The target is a bacterial ABM domain-containing protein.

Target sequence: MSNEDLVFYVKLHVKPERVDEWREAVTEIIEKMSREDSFVSCQLHRDAQDPNLFTLYERWREPSVEVFLQRQAKPYREAYEARLPELLQRPREPAVLVPLGEWHRRD

Starting nanobody (VHH), numbered sequentially along the chain: QLQLVESGGGLVQAGGSLRLSCTASGSAFEMGWFRQGPGKEREFVAVIDIYFKSPYYVDSVKGRFTISRDNAKNTLYLQMNSLKSEDTAVYYCAAYVLSLYVNERYWGKGTRVTVSS

Modelled complex:
């Protein structure tokens, strides 16, 4: 993995009654994202205390946010993006992070 | 800094319509409208992003308000139909800039909408 990757941190506040539906939908979209050449990784977490707050930690080998967003206007995302307003309490909250390092257990 | 200029507010009778406009000085990941009613906190009304173009609406305006964007004019619109007295508020244009340098929401000065019964 590279410190030059584009990294997103995305918060999603899911409607309580739609969590299972959203979990299924987001898993399907992440599987499709994972087949793209520029995809590096995605981690999905739920907040330990708020059962309706989820986060995505996405890494992509893309040169900029603008280029990434243009390339991600793909047909396979259209159904998910159209459903998302009905699943969330409010729009998702993305942020771009600057990767400063990554450490893993050494053998 | 991103500059946002709203227009189109005014006084309208219940059941009437208004169209708000917001001209932006540059591009943003997400643009939208928020409102602040008397004695209330600012709340989300409608947003749309630049790429997926799926609009989000707060439940209380769904079916009555329509957000749209004219990319050539860098202008965001909010068509407000079937207005109710509870829609009375100052409406703010907002833009969220997302980049390696800035993750910020910028605000216009607001335009007042008053719905009379």

All structures and binding effects here are model predictions, so experiments might show something different.

## Step 1: S99→I

Binder S99 only grazes target V65 and V96. Is S99→I a predicted upgrade?

Result: No, a large downgrade. The variant cannot be placed on the target with confidence. Isoleucine might seem a natural neighbour for two valines, but its branch close to the backbone may not suit this loop. The starting design remains the current lead.

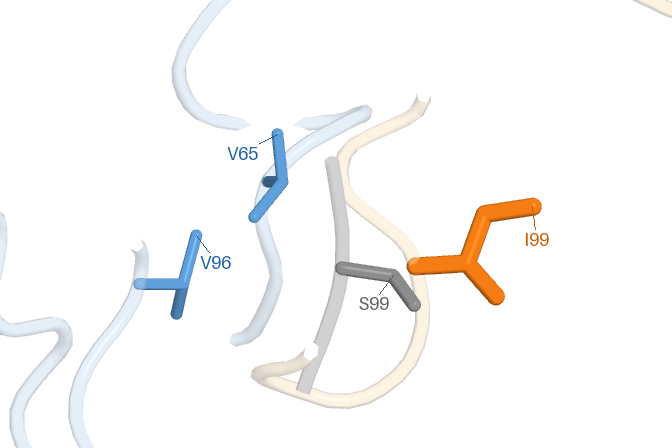
S99→I beside target V65 and V96, with the old side chain gray, the new one orange and target residues blue. These views use one predicted model apiece and draw its polar contacts as dashes; a bond that most other predictions lack is treated as absent in the text.

## Step 2: F29→Y and L98→I

Binder F29 rests against target L69 and P94, while binder L98 nestles among target V65, P94, A95 and V96. Can the variant with F29→Y and L98→I out-bind the current lead?

Result: No, it is predicted to fall far short, with no reliable binding arrangement. Both mutations look conservative, so this hydrophobic patch may demand a close fit, though the pair cannot tell us which is responsible.

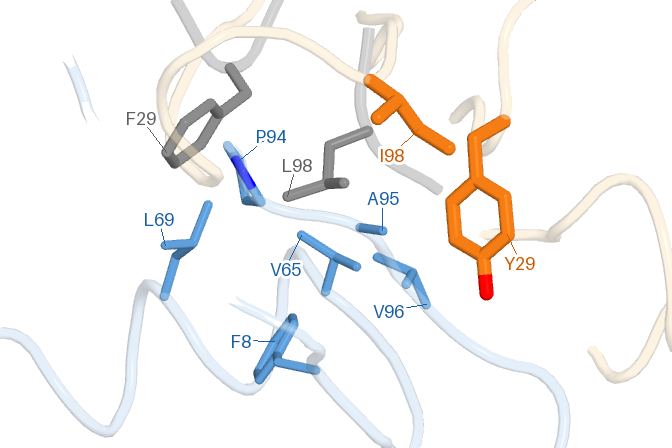
F29→Y and L98→I among target F8, V65, L69, P94, A95 and V96.

## Step 3: F29→Y

If we make only F29→Y, adding a hydroxyl to the ring that meets target L69 and P94, do we lose affinity?

Result: Yes, predicted affinity falls sharply, and the binder's placement is again uncertain. A polar group is probably costly against these nonpolar residues. This mutation is damaging by itself, which leaves the effect of L98→I unknown.

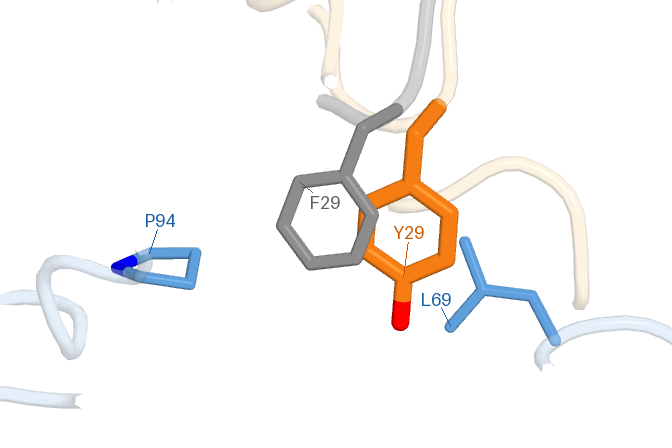
F29→Y laid onto the current lead's pose, beside target L69 and P94.

## Step 4: F52→N

Binder F52 lies against Q72, R77 and E81 on the target's helices. Would F52→N disrupt binding?

Result: Yes, modelled binding is badly disrupted, and no convincing complex forms. Those target residues have polar tips, but their carbon stems can support an aromatic ring. A small amide probably cannot cover the same surface.

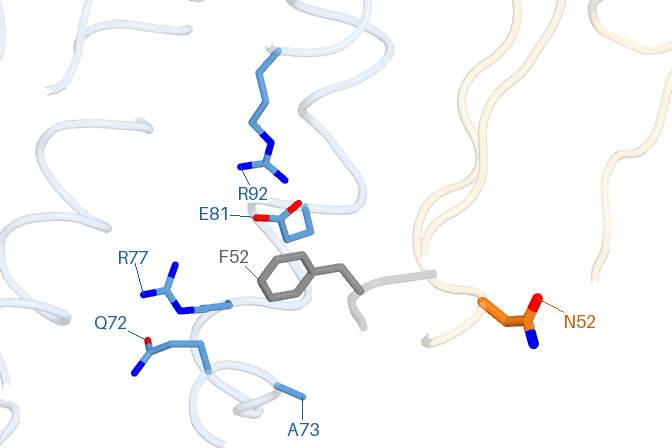
F52→N laid onto the current lead's pose, with target Q72, A73, R77, E81 and R92.

## Step 5: S99→Y

Would the binder bind better or worse after S99→Y, which replaces the serine that brushes target V65 and V96?

Result: Worse, according to the prediction. Tyrosine still only skims those valines. Elsewhere, binder Y56 gains contact with target L84, but binder L100 loses target V96, and binder K62 comes near the similarly charged target K15. The ring may unsettle its neighbours while adding little itself.

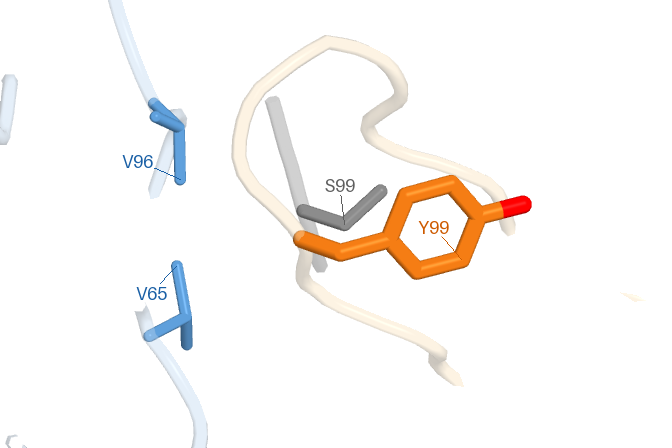
S99→Y beside target V65 and V96.

## Step 6: F29→V and S99→F

F29→V shrinks the side chain against target L69 and P94, while S99→F enlarges the one at the edge of target V65 and V96. Is the pair deleterious to binding?

Result: Yes, severely so in the model, which finds no dependable placement. Lost coverage at binder position 29 and a poor fit at 99 are both plausible causes.

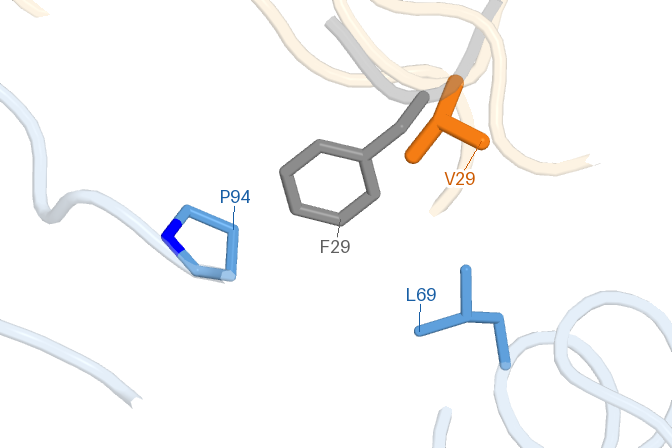
F29→V laid onto the current lead's pose, beside target L69 and P94.

## Step 7: N103→L

Binder N103 touches target A95 and hydrogen-bonds to the backbone of target V96, both in a strand. Is N103→L an upgrade?

Result: No, a steep predicted downgrade, with no trustworthy complex. Leucine is close to asparagine in size, but its side chain cannot hydrogen-bond, which probably leaves the target backbone without a partner.

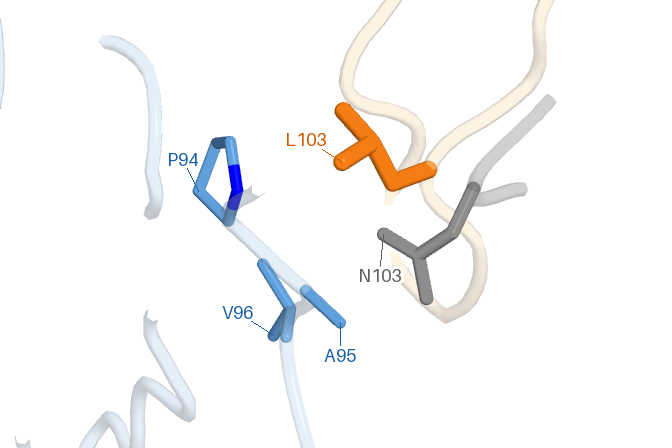
N103→L laid onto the current lead's pose, along target P94, A95 and V96.

## Step 8: S54→D and L100→H

Binder S54 hydrogen-bonds to the backbone of target E81, and binder L100 leans on target V96. Can the variant with S54→D and L100→H out-bind the current lead?

Result: No, its computed binding falls far short, and its position is unresolved. Aspartate may be repelled by target E81, and histidine may suit the valine less well, but neither effect is isolated.

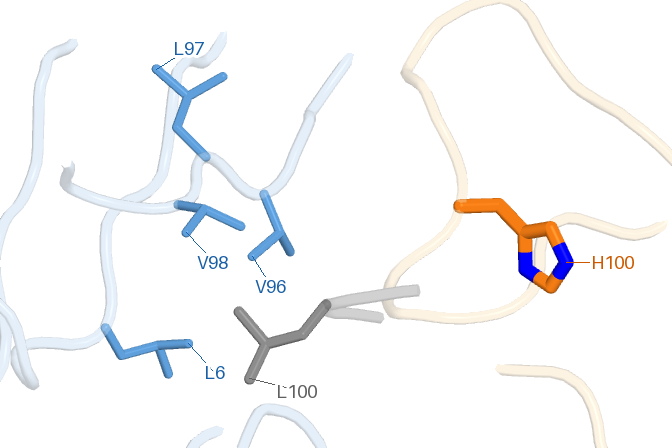
L100→H laid onto the current lead's pose, near target L6, V96, L97 and V98.

## Step 9: S54→K and Y56→N

Binder Y56 lies against target P85 and P91, near the bond from binder S54 to the backbone of target E81. If we make S54→K and Y56→N, do we lose affinity?

Result: Yes, expected affinity drops a long way, and no clear binding mode emerges. Lysine may be too long to replace serine, or asparagine too short to span the prolines.

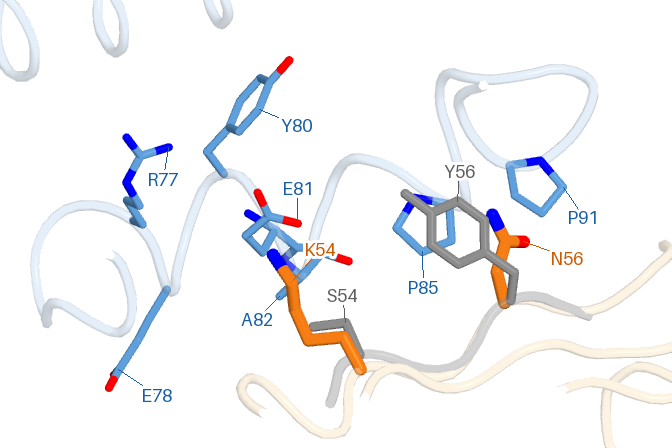
S54→K and Y56→N laid onto the current lead's pose, with target residues including E81, P85 and P91.

## Step 10: N103→M

Would N103→M disrupt binding, with a flexible side chain replacing the amide that meets target A95 and the backbone of target V96?

Result: Yes, predicted binding is heavily disrupted, leaving no credible pose. Branched leucine and flexible methionine fare similarly, suggesting that the missing hydrogen bond matters more than shape. The starting design is still the current lead.

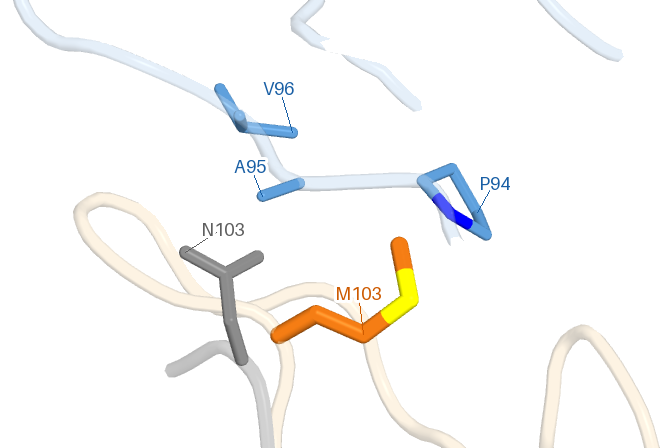
N103→M laid onto the current lead's pose, along target P94, A95 and V96.

## Step 11: Y56→Q

Would the binder bind better or worse after Y56→Q, which removes the ring resting on target P85 and P91?

Result: Better, the model predicts. Glutamine keeps both proline contacts and adds a hydrogen bond to the backbone of target R90. That bond may explain the gain, which comes even though binder K62 approaches the positive target K15. Y56→Q is carried forward in the current lead.

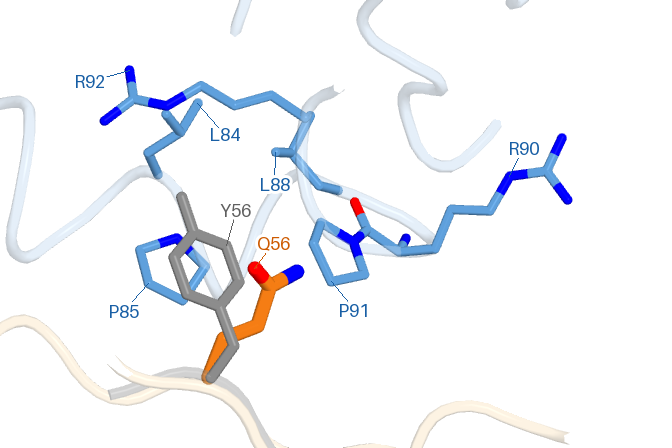
Y56→Q with target L84, P85, L88, R90, P91 and R92.

## Step 12: S54→T and L100→R

S54→T adds a methyl to the residue bonded to the backbone of target E81, and L100→R puts a charge where leucine touches target V96. Is the pair deleterious to binding?

Result: No; it is predicted to be advantageous. Binder T54 trades the hydrogen bond for contact with target A82 and P85. Binder R100 lies against target L6 and hydrogen-bonds to the backbones of target E4, E62 and P63. Arginine's reach and many donors suit such loops, though either mutation could supply the gain. Both join the current lead.

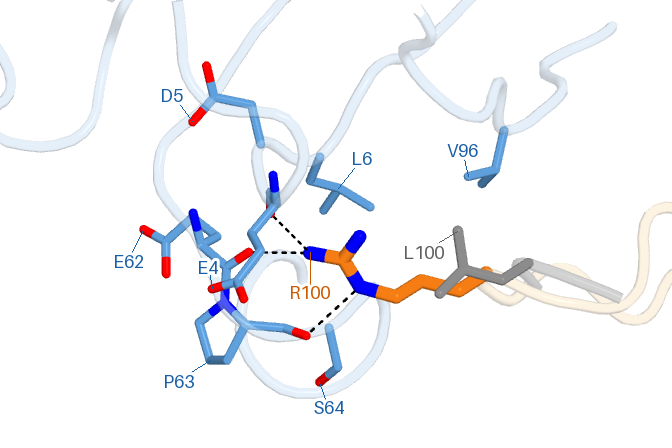
L100→R with target E4, D5, L6, E62, P63, S64 and V96.

## Step 13: T54→S and Y96→I

Binder T54 touches target A82 and P85, while binder Y96 presses on target P94 and hydrogen-bonds to its backbone. Is T54→S with Y96→I an upgrade?

Result: No, a major downgrade in predicted binding. Serine recovers its bond to the backbone of target E81, but binder I96 makes no lasting target contact. Since earlier leads accommodate serine, losing the tyrosine is the likelier cause, although it is not tested alone.

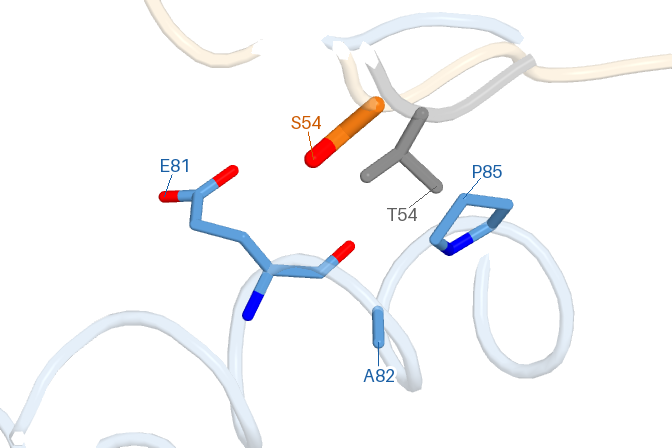
T54→S beside target E81, A82 and P85.

## Step 14: R100→M

Binder R100 contacts target L6 and bonds to the backbones of target E4, E62 and P63. Can the R100→M variant out-bind the current lead?

Result: No, it ties in the prediction. Methionine makes only glancing contact with target L6, V65, V96 and V98, so the contacts do not readily explain the tie. Perhaps arginine's bonds are worth little more than the bonds to water they replace. The current lead keeps R100.

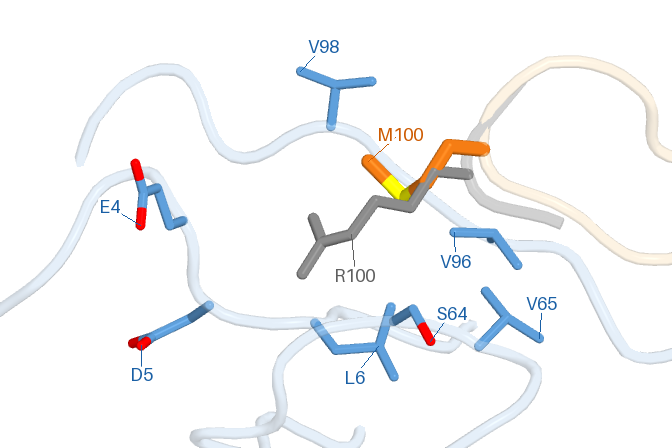
R100→M with target residues including L6, V65, V96 and V98.

## Step 15: Y96→D and R100→G

Binder Y96 holds target P94, and binder R100 reaches target E4, L6, E62 and P63. If we make Y96→D and R100→G, do we lose affinity?

Result: Yes, computed affinity falls steeply, and the model cannot settle on a complex. Once more a large loss accompanies removal of the tyrosine, but glycine could also contribute by loosening the binder's loop.

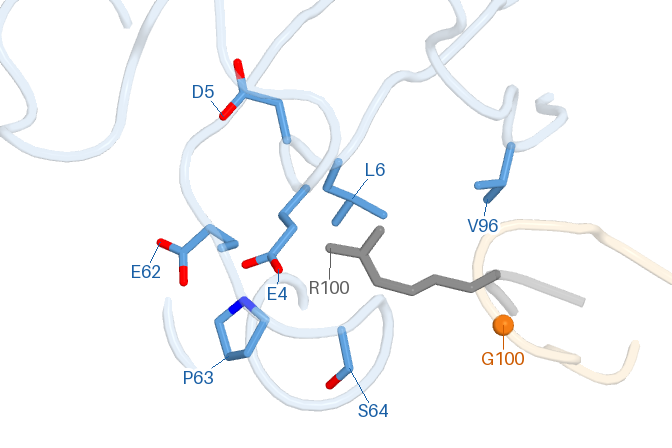
R100→G laid onto the current lead's pose, with target residues including E4, L6, E62 and P63.

## Step 16: D49→E

Binder D49 sits close to another negative charge, target E81. Would D49→E, which keeps that charge on a longer side chain, disrupt binding?

Result: No, it enhances predicted binding. Binder E49 remains near target E81 but now forms a salt bridge with target R92, probably thanks to its extra reach. Binder F52 also gains contact with target L69 and Q72 relative to the previous lead. D49→E is carried forward.

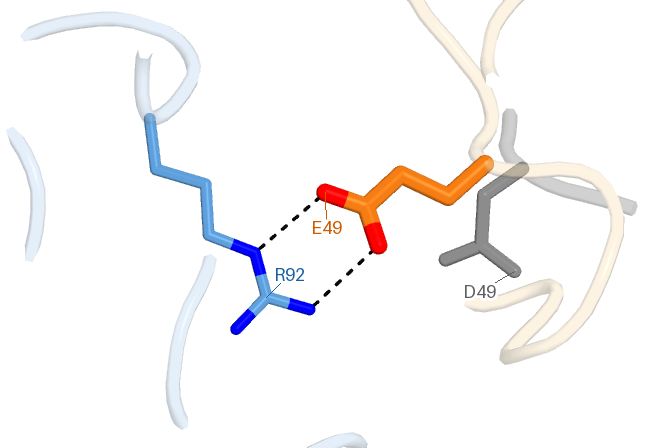
D49→E beside target R92.

## Step 17: P55→I and Q56→Y

Binder P55 scarcely reaches target P85, while binder Q56 touches target P85 and P91 and bonds to the backbone of target R90. Would the binder bind better or worse after P55→I and Q56→Y?

Result: Better, as modelled. Isoleucine still only brushes target P85, and tyrosine keeps both proline contacts without the hydrogen bond. Elsewhere, binder E49 settles against target R92, binder F52 meets target A73, and binder T54 exchanges contact with target A82 for a hydrogen bond to target E81. Glutamine came out ahead in step 11, so the preference may depend on its neighbours, or replacing proline may let the backbone adjust. Both mutations are kept.

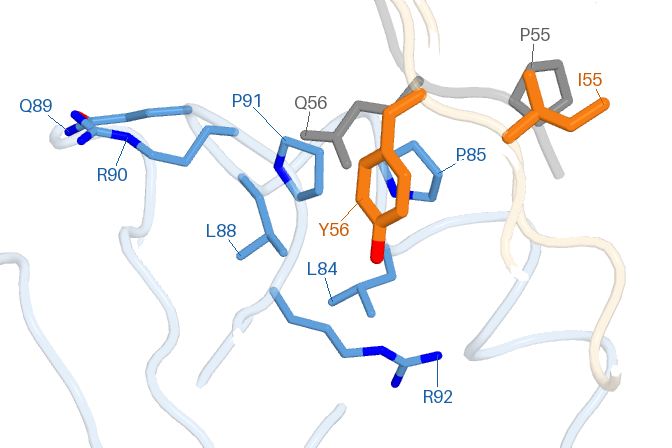
P55→I and Q56→Y with target residues including P85, R90, P91 and R92.

## What the predictions favor

The best design comes from step 17 and is predicted to bind far better than the start. It carries D49→E, S54→T, P55→I and L100→R, with tyrosine restored at 56.

Final sequence: QLQLVESGGGLVQAGGSLRLSCTASGSAFEMGWFRQGPGKEREFVAVIEIYFKTIYYVDSVKGRFTISRDNAKNTLYLQMNSLKSEDTAVYYCAAYVLSRYVNERYWGKGTRVTVSS

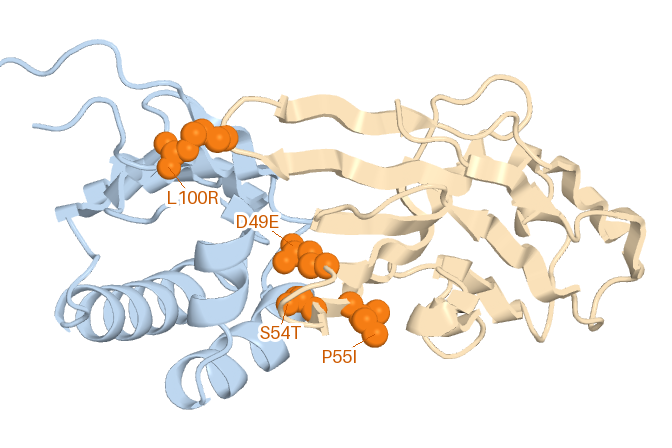
The final complex, with the target pale blue, the binder pale orange and side chains that differ from the start as orange spheres.

Around target P94 to V96 and the adjacent helix, the predictions favor closely fitted hydrophobic side chains supported by hydrogen bonds to the target backbone. Binder F29 and L98 supply the former, and binder Y96 and N103 the latter. Single mutations support F29 and N103, whereas the evidence for Y96 and L98 comes only from pairs.

Along the target's helices and the loop around its P91, they favor an aromatic at binder position 52 and a glutamate at 49 that can reach target R92. Binder T54, I55 and Y56 work well together, and glutamine can also cover the target prolines from position 56. Binder position 100 accepts arginine or methionine about equally.

On the binder, the predictions argue against a hydroxyl on the ring at 29, a small amide at 52, a nonpolar replacement at 103, and larger hydrophobic or aromatic residues in place of S99.